# Reading a Helical Interface on YscO, One Variant at a Time

The target is the type III secretion protein YscO from Pseudovibrio.

Target sequence: MINQIKKLHLVKTLKEQKAQRELNAELEKVRRAKEQLEQKRKTAADERATLPAKQDALYEEIIKKVISTDDLDKVKEQAQILENAVKKLEDAAERAAYVYDRALKNADAARLEYQKALRIKDKYGKVADDLRSEANALMEAAEEQEIEEQFSGRRQVEV

Binder, the 81-residue starting design: GKKVKVVLPVPVVDDDGKKKVKVVVFELPEDIGRPIERRARRLLNLFLDDDDDDDDEEDDAKTIQSASEDLVSKASDFANR

Computed backbone of the complex, before any changes:
């Protein structure tokens, strides 16, 4: 009966609402991953741009001086530590890019699931609405049929 | 009251869970029979639609069958008036 289809429409509506919430959660993950990626890229780029000046400053402290080979090796190691720190920032930005790309793919999958659930809900809703409208028309037609039968059978007046 | 033959396709889920259709025929006044036939066709189209979630597909199909059986019962009641 109509109640069975209305109940199915309700179930499909609840599934659509769940899929919408899941899509919204995935979109928030995309937004946050994009913010993290932009921040990490900026930090890495800023530190890469200043690295030469920081390394030059290390060598400026020993230029024009007589120093031991041990002291020179220490300065080279300090310069390498600065380079490695920048490389770590660049690696973090690259990992953030992978996280962002995965979040985009997850959001796209969630969007497709929501669109499917919405289509199914609307299909059951249209059928439920059509069945309700036709039930009303059926009652009106049955009432009109009954009136016509009474009128036809009663209205033969003898003259 | 002109009476017409109303052919009602009825969804059936068989013992194996497969979708089948049987046909029931009534003679009904046109103003009553046409809305009943349209409802039966809408239920059949919904029953046969393939893009539903597979998870609940058999239970949904049985629910649609139940709605169609109620419709057939109503058609039978009108035919016997």
């Amino acid at each position: 009966m109509i109640n069975q289809i209305k109940k199915l429409h309700l179930v499909k509506t609840l599934k659509e609402q769940k899929a919408q919430r899941e899509l919204n959660a995935e979109l928030e993950k995309v937004r946050r991953a994009k913010e993290q990626l932009e921040q990490k890229r900026k930090t890495a780029a800023d530190e890469r741009a200043t690295l030469p000046a920081k390394q030059d400053a290390l060598y400026e402290e020993i230029i024009k001086k007589v120093i031991s080979t041990d002291d020179l090796d220490k300065v080279k190691e300090q310069a390498q530590i600065l380079e490695n720190a920048v490389k770590k920032l660049e690696d973090a930005a690259e990992r953030a890019a992978y996280v962002y790309d995965r979040a985009l793919k997850n959001a796209d999958a969630a969007r497709l699931e929501y669109q499917k659930a919405l289509r199914i809900k609307d299909k059951y809703g249209k059928v439920a609405d059509d069945l309700r409208s036709e039930a009303n028309a059926l009652m009106e037609a049955a009432e009109e049929q009954e009136i016509e039968e009474q009128f036809s059978g009663r209205r033969q007046v003898e003259v | 009251g002109k009476k017409v033959k109303v052919v009602l396709p009825v969804p059936v889920v068989d013992d194996d869970g497969k979708k089948k259709v049987k046909v029931v025929v009534f003679e009904l006044p046109e103003d009553i029979g046409r809305p009943i036939e349209r409802r039966a066709r809408r239920l059949l189209n919904l029953f046969l639609d393939d893009d539903d979630d597979d998870d609940d597909e058999e239970d949904d199909a049985k629910t649609i069958q139940s709605a169609s059986e109620d419709l057939v019962s109503k058609a039978s009641d009108f035919a016997n008036r």

Every structure and every binding outcome described here is computed; none has been measured.

## Two helices and a strand end

The first variant puts methionine in place of Pro35 and phenylalanine in place of Ala67. It is a poorer predicted binder than the starting design, which remains the current lead. In the lead, Pro35 on helix 1 lightly contacts the target's Glu134 and Leu138, while Ala67 on helix 2 nestles against the target's Met1, Gln4 and Ile5. The model finds no reliable placement for the variant, so its new contacts are unknown. Phenylalanine is much larger than alanine and may be too bulky for that spot, but the two edits are not separated.

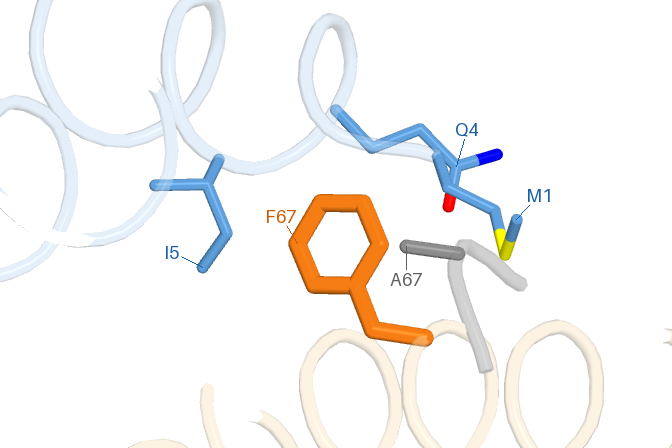
Phenylalanine in place of Ala67, with the old side chain in gray, the new one in orange and the target's Met1, Gln4 and Ile5 in blue. Each close-up shows one of several predicted models, with close polar atoms joined by dashes; the text goes by what most predictions agree on, which may be fewer bonds.

Next come three edits at once: glutamine in place of Pro29, tyrosine in place of Asp49 and tryptophan in place of Phe78. Computed binding goes down, and the current lead stays. There, Pro29 at the end of strand 2 lies against the target's Gln145, Asp49 in the loop between the helices forms a salt bridge with the target's Lys123, and Phe78 on helix 2 covers the target's Ala142. Again the model cannot place the variant with confidence. Tyrosine lacks the negative charge that pairs with Lys123, which may contribute, though any of the three edits could be responsible.

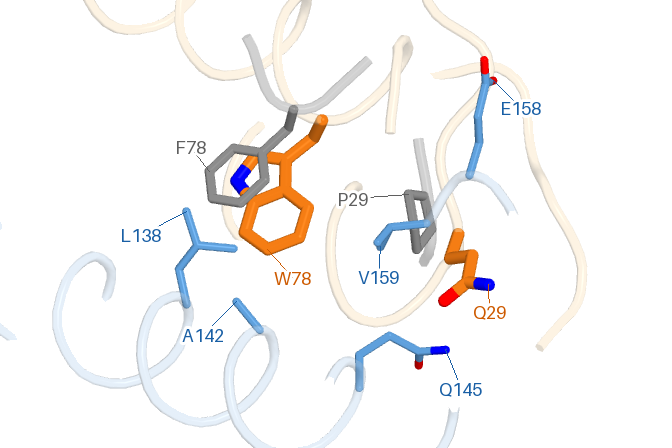
Glutamine in place of Pro29 and tryptophan in place of Phe78, near the target's Leu138, Ala142, Gln145, Glu158 and Val159.

## The start of helix 1 and the acidic loop

Serine in place of Gly1 and arginine in place of Asp31 make up the next variant. It is a better predicted binder, and both edits are carried forward. Gly1, in the opening loop, only grazes the target's Glu148; Ser1 forms a hydrogen bond with the target's Gln145. Asp31, at the start of helix 1, has only slight contact with the target's Ala141. Arg31 lies along Ala141 and Glu144, hydrogen-bonds to the backbone of Glu144 and forms a salt bridge with Glu148. Elsewhere, the binder's Arg38 loses its salt bridge with the target's Glu134. A likely part of the gain is the removal of a negative charge beside the target's own acids, though Ser1 may also help.

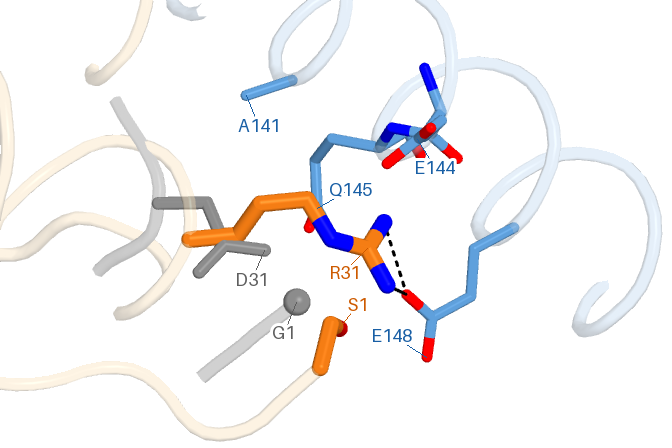
Serine in place of Gly1 and arginine in place of Asp31, near the target's Ala141, Glu144, Gln145 and Glu148.

In the loop, asparagine in place of Asp53 is paired with glycine in place of Asp54. The score barely separates this variant from the current lead, which is kept. Residue 53 has the same faint contact with the target's Lys116 before and after. Asp54 forms salt bridges with the target's Lys12 and Lys15, and Gly54 has no lasting contact at all. Perhaps the loop's other aspartates supply enough negative charge to cover the loss.

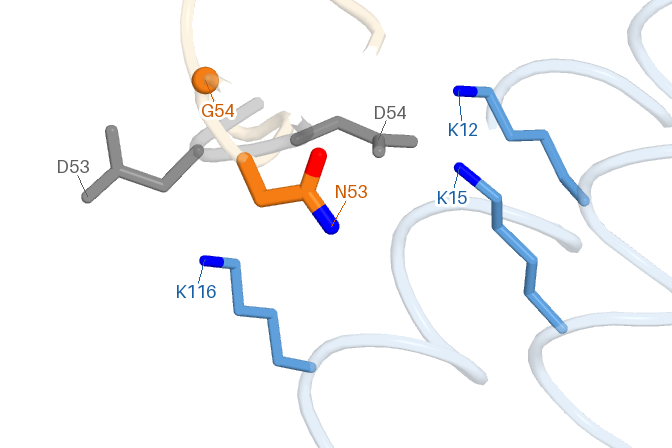
Asparagine in place of Asp53 and glycine in place of Asp54, near the target's Lys12, Lys15 and Lys116.

Now helix 1 takes aspartate in place of Ile36 and methionine in place of Leu46. This variant is far inferior by the computed score, and the current lead stands. In the lead, Ile36 rests on the target's Leu138, while Leu46 lies among the target's Lys123, Tyr124 and Val127. The model offers no trustworthy pose for the replacements. A charged aspartate is a poor partner for nonpolar Leu138, which probably accounts for some of the large drop; the share due to methionine cannot be told.

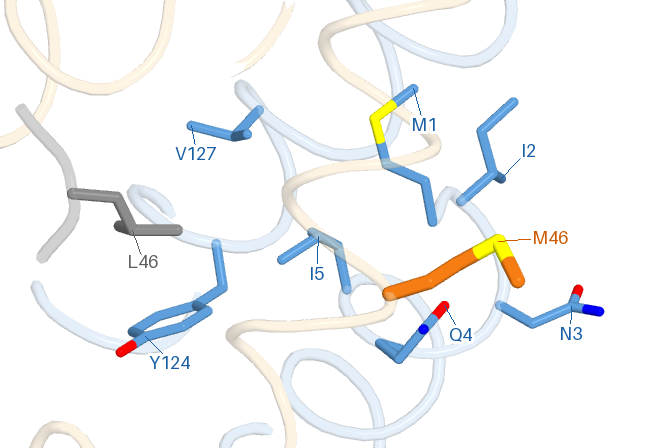
Methionine in place of Leu46, with the variant laid onto the earlier design's pose, near the target's Met1, Ile2, Asn3, Gln4, Ile5, Tyr124 and Val127.

## The middle of helix 1

Isoleucine in place of Pro35 is tried together with alanine in place of Glu57. Computed binding goes up, and both edits join the current lead. Pro35 already meets the target's Leu138; Ile35 reaches Ala137 as well. Residue 57, on helix 2, has no lasting target contact in either form. Further off, the binder's Arg39 gains a salt bridge with the target's Glu134, Asp53 gains one with Lys15, and Phe78 gains contact with Leu138. Arg31 gives up its salt bridge with Glu148 and its hydrogen bond to the backbone of Glu144. The wider nonpolar contact at position 35 is a plausible source of the gain, but the edit at 57 cannot be ruled out.

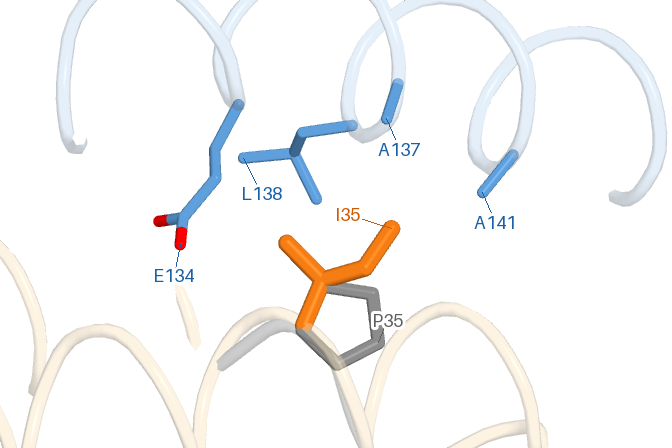
Isoleucine in place of Pro35, near the target's Glu134, Ala137, Leu138 and Ala141.

Another variant has tyrosine in place of Asp49 and histidine in place of Thr63. It is a poorer predicted binder, so the current lead is unchanged. Tyr49 still lies against the target's Lys123, but the salt bridge is gone. On helix 2, Thr63 touches the target's Gln4 and Leu8, whereas His63 keeps only Leu8. The binder's Asp53 also loses its salt bridge with the target's Lys15. Losing a negative charge beside a lysine fits the decline, although histidine may share the blame.

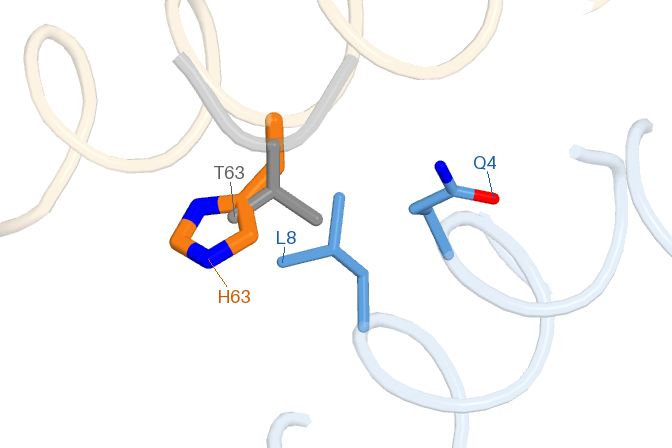
Histidine in place of Thr63, near the target's Gln4 and Leu8.

Three edits follow together: methionine in place of Arg39, isoleucine in place of Arg42 and asparagine in place of Asp53. The variant is superior by the computed score, and all three are carried forward. Arg39 contacts the target's Met1, Leu131 and Glu134, with a salt bridge to Glu134 and a hydrogen bond to the backbone of Leu131. Met39 gives up those polar links but keeps touching all three residues and adds Ala135. Arg42 forms salt bridges with the target's Asp130 and Glu134; Ile42 turns to Val127 and Leu131 instead. Asn53 loses the salt bridge with Lys15. Meanwhile the binder's Ile32 and Ile36 settle against Leu138, and Ile35 against Glu134. Nonpolar side chains seem to suit this stretch better than arginines do, even at the cost of salt bridges, though the share of each edit is unknown.

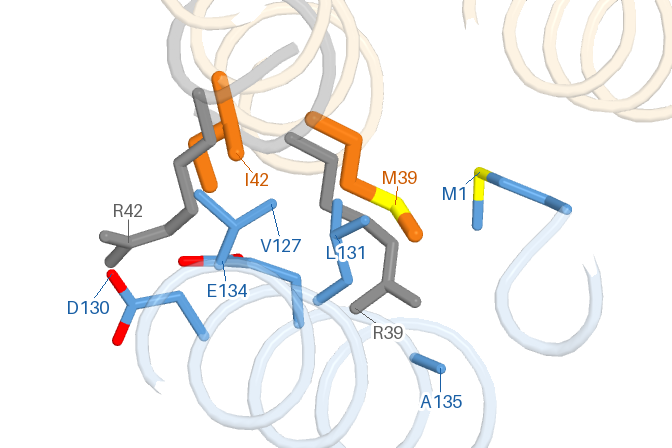
Methionine in place of Arg39 and isoleucine in place of Arg42, near the target's Met1, Val127, Asp130, Leu131, Glu134 and Ala135.

## Nonpolar contacts and the charges around them

With leucine in place of Ile32 and asparagine in place of Asp51, predicted binding is about level, and the current lead is kept. Ile32 contacts the target's Leu138 and Ala141; Leu32 shifts to Ala141 and Ala142. Asp51, in the loop, touches the target's Ile120 and forms salt bridges with Arg119 and Lys123, all of which Asn51 loses. Leucine and isoleucine are alike in size and polarity, so little change at position 32 is unsurprising. The contacts do not show why losing the salt bridges costs so little.

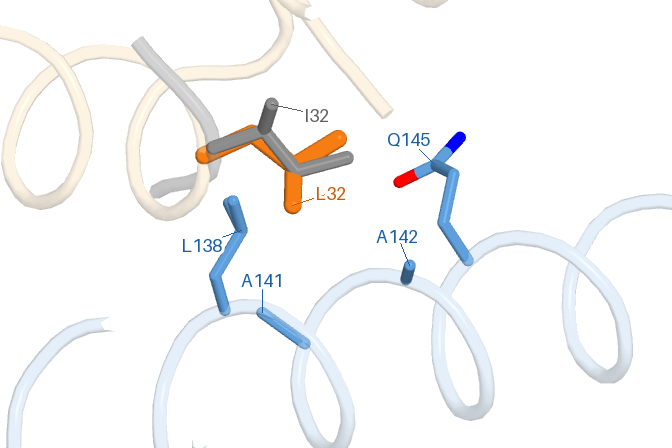
Leucine in place of Ile32, near the target's Leu138, Ala141, Ala142 and Gln145.

The following variant carries leucine in place of Ile42 and asparagine in place of Asp60. By the computed score it matches the current lead, which does not change. Ile42 sits against the target's Val127 and Leu131; Leu42 keeps Leu131 and trades Val127 for Asp130. On helix 2, Asp60 touches Leu8 and forms a salt bridge with Lys12. Asn60 still touches Leu8 and hydrogen-bonds to Lys12 and Tyr124. New polar links may make up for the lost charge pair.

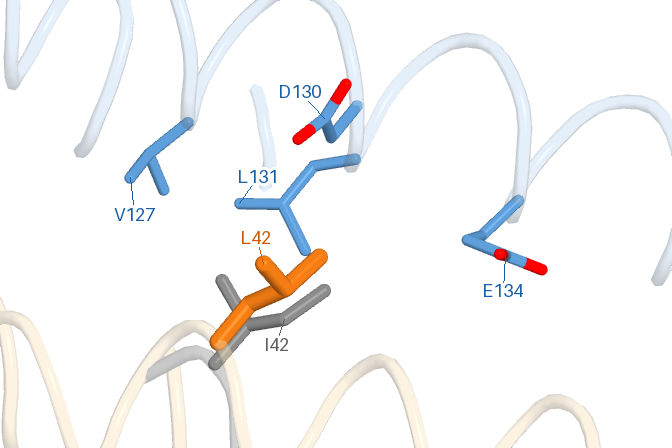
Leucine in place of Ile42, near the target's Val127, Asp130, Leu131 and Glu134.

Tyrosine in place of Ile36 and leucine in place of Ile64 come next. Computed binding holds steady, and neither edit is adopted. Tyr36 rests on the target's Leu138 just as Ile36 does. Ile64, on helix 2, only brushes the target's Ile5, Leu8 and Tyr124, while Leu64 makes firmer contact with Leu8. Around them, the binder's Phe78 gains Gln145, but Thr63 loses Gln4, Ala67 loses Ile5 and Asp70 loses its hydrogen bond to Gln4. Tyrosine has a large aromatic surface, which may be why it can stand in for isoleucine here.

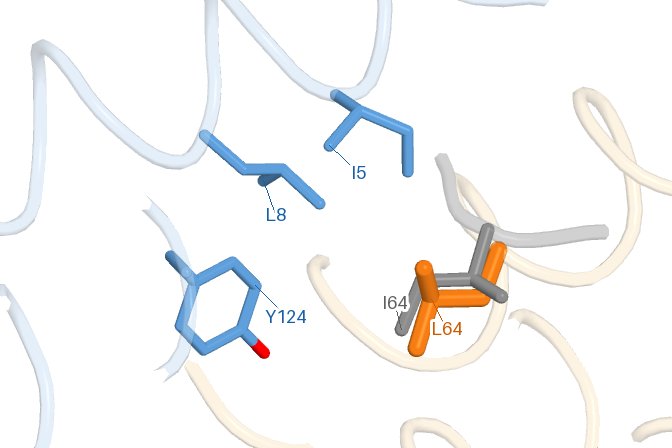
Leucine in place of Ile64, near the target's Ile5, Leu8 and Tyr124.

A further variant places glutamate in place of Asp49 and isoleucine in place of Asp56. It is neither a better nor a poorer predicted binder, and the current lead remains. Glu49 preserves both the contact and the salt bridge with the target's Lys123, as expected from a side chain of the same charge. At the start of helix 2, Asp56 forms a salt bridge with the target's Lys15; Ile56 merely skims Val11 and Lys15. The binder's Ala67 also loses contact with Ile5.

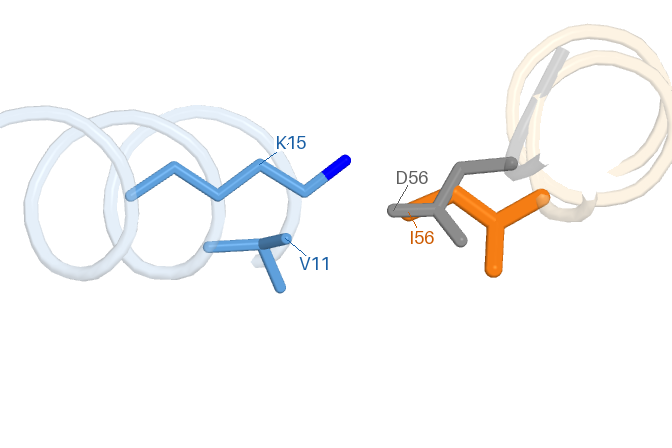
Isoleucine in place of Asp56, near the target's Val11 and Lys15.

Asparagine in place of Arg31 is combined with valine in place of Asp70. Predicted binding stays about the same, so the current lead keeps its arginine and aspartate. Arg31 touches the target's Ala141 and forms a salt bridge with Glu144; Asn31 has no lasting contact. Asp70, on helix 2, hydrogen-bonds to Gln4 and to the backbone of Met1, and Val70 retains only its contact with Met1. Asparagine is at least uncharged, so it does not bring back the negative charge that Asp31 once held near the target's acids.

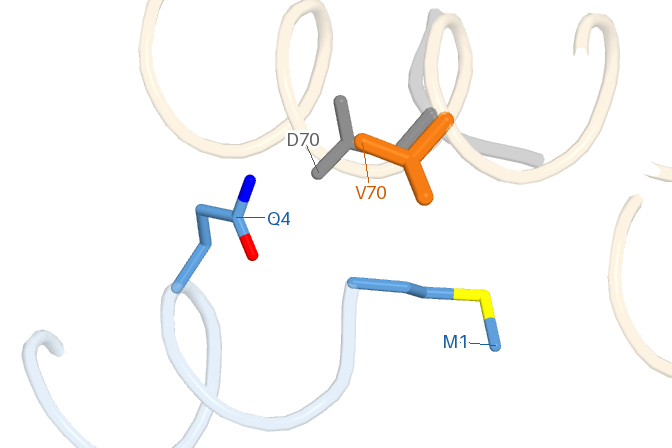
Valine in place of Asp70, near the target's Met1 and Gln4.

## The loop and the far end of helix 2

Leucine in place of Asp52 is joined by phenylalanine in place of Leu71. The result is a near tie by the computed score, and the current lead stays. Asp52 contacts the target's Ile120 and forms a salt bridge with Lys12; Leu52 keeps Ile120 and adds Lys123. On helix 2, residue 71 rests on the target's Met1 in both forms. The backbone of the binder's Asn53 gains a hydrogen bond to Lys116, while Met39 loses Met1, Leu46 loses Lys123 and Asp49 loses its salt bridge with Lys123. Nonpolar contact with Ile120 may partly replace the lost charge pair.

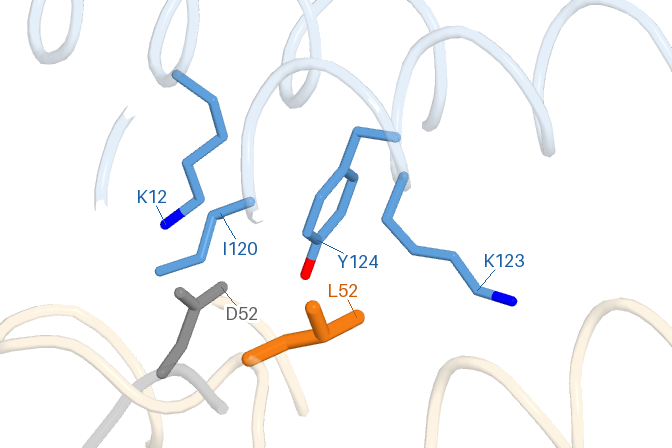
Leucine in place of Asp52, near the target's Lys12, Ile120, Lys123 and Tyr124.

One variant swaps both ends of a small patch: glutamine in place of Ser1 and leucine in place of Ile32. Computed binding does not move appreciably, and the current lead is retained. Ser1 hydrogen-bonds to the target's Gln145, whereas Gln1 lies against Glu149. Leu32 again exchanges Leu138 for Ala142 while holding Ala141. Both edits keep the general polarity of the original residue, which fits the flat result.

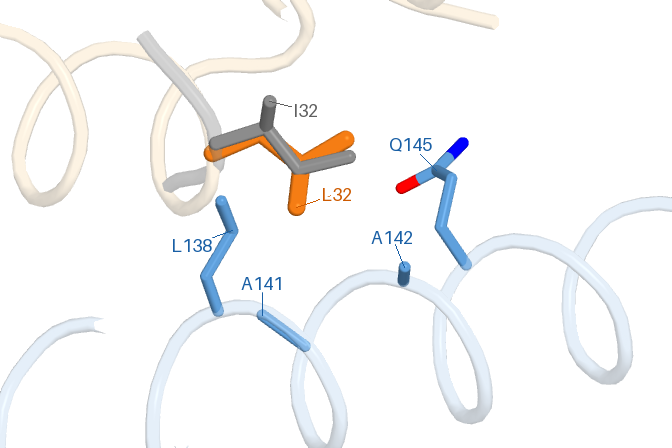
Leucine in place of Ile32, near the target's Leu138, Ala141, Ala142 and Gln145.

Valine in place of Ile36, glutamine in place of Asp51 and asparagine in place of Arg81 are tested together. The variant is on a par with the current lead as a predicted binder, and the lead is unchanged. Val36, being smaller, has only a light touch on the target's Leu138. Gln51 loses the salt bridges with Arg119 and Lys123 and the contact with Ile120. Arg81, in the closing loop, just reaches the target's Glu146, and Asn81 does not. The contacts alone would suggest a loss, and they do not explain its absence.

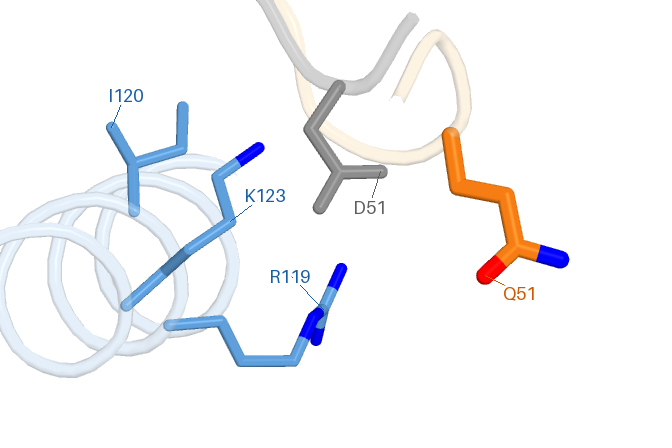
Glutamine in place of Asp51, near the target's Arg119, Ile120 and Lys123.

Phenylalanine in place of Ile35 is paired with glutamine in place of Asp51. Computed binding is essentially unaltered, and the current lead holds. Ile35 touches the target's Glu134, Ala137 and Leu138; Phe35 drops Glu134 and picks up Ala141. Gln51 loses the salt bridges, though its backbone now hydrogen-bonds to Lys123. Nearby, Ile32 trades Ala141 for Ala142, Met39 trades Met1 for Leu138, and Ile42 gains Asp130. A large aromatic side chain seems acceptable here, probably because its surroundings are mostly nonpolar.

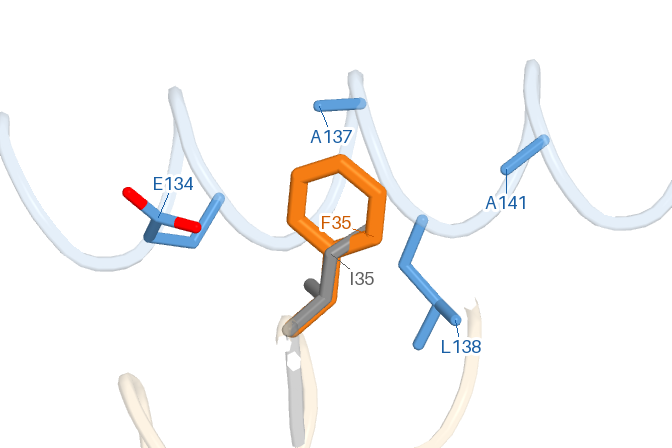
Phenylalanine in place of Ile35, near the target's Glu134, Ala137, Leu138 and Ala141.

Helix 2 then receives alanine in place of Ser68 and tyrosine in place of Phe78. By the computed score this variant and the current lead are nearly equal, and the lead is kept. Residue 68 has no lasting target contact in either form. Tyr78 covers the same target residues as Phe78, Leu138 and Ala142, which fits two aromatic side chains of similar size. The binder's Asp52 also gains a salt bridge with Lys123.

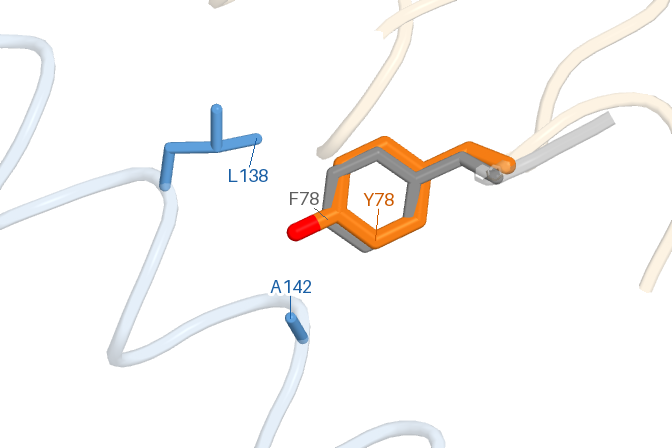
Tyrosine in place of Phe78, near the target's Leu138 and Ala142.

## The resulting complex

The best design overall is the lead that took in Met39, Ile42 and Asn53; it also carries Ser1, Arg31, Ile35 and Ala57. It is a far better predicted binder than the starting design, and its modelled interface is confident.

Final design: SKKVKVVLPVPVVDDDGKKKVKVVVFELPERIGRIIERMARILLNLFLDDDDNDDDAEDDAKTIQSASEDLVSKASDFANR

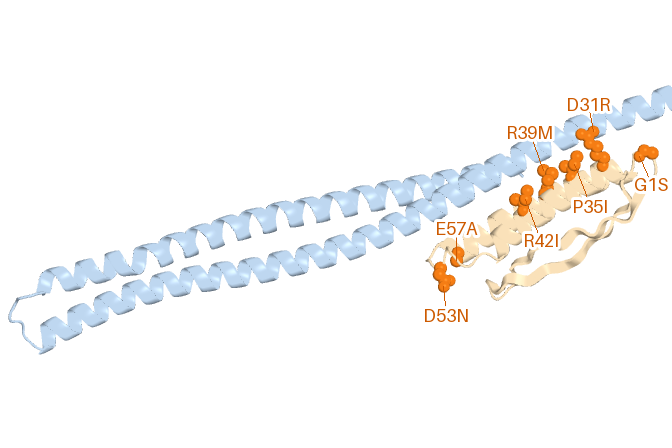
The whole final complex, with the target in pale blue, the binder in pale orange and the side chains that differ from the start as orange spheres.

## What this target wants from a binder

The predictions favor a nonpolar face on helix 1. Positions 32, 35, 36, 39 and 42 meet a target surface that includes Val127, Leu131, Ala137, Leu138 and Ala141. Exact shape matters less than character: isoleucine and leucine score alike at 32 and 42, isoleucine and phenylalanine at 35, and isoleucine, valine and tyrosine at 36. Aspartate at 36 is best avoided, although its one trial also changed Leu46, whose own role remains unisolated.

Position 49 favors an acid facing the target's Lys123. Aspartate and glutamate score alike, while tyrosine appears in two poorer variants, each with other edits. Elsewhere in the acidic loop and at the start of helix 2, single charges at 51, 52, 54 and 56 look replaceable; removing them all at once is untested. At position 31, near the target's acids, arginine or asparagine looks preferable to aspartate.

On helix 2, a small residue at 67 and threonine at 63 are the cautious choices, since the larger replacements appear only in poorer variants with mixed edits. Position 78 accepts phenylalanine or tyrosine against Leu138 and Ala142; tryptophan remains doubtful. A salt bridge in the model is no guarantee of better predicted binding: several disappear here at little computed cost, and two arginines give way to nonpolar side chains in a variant that scores better.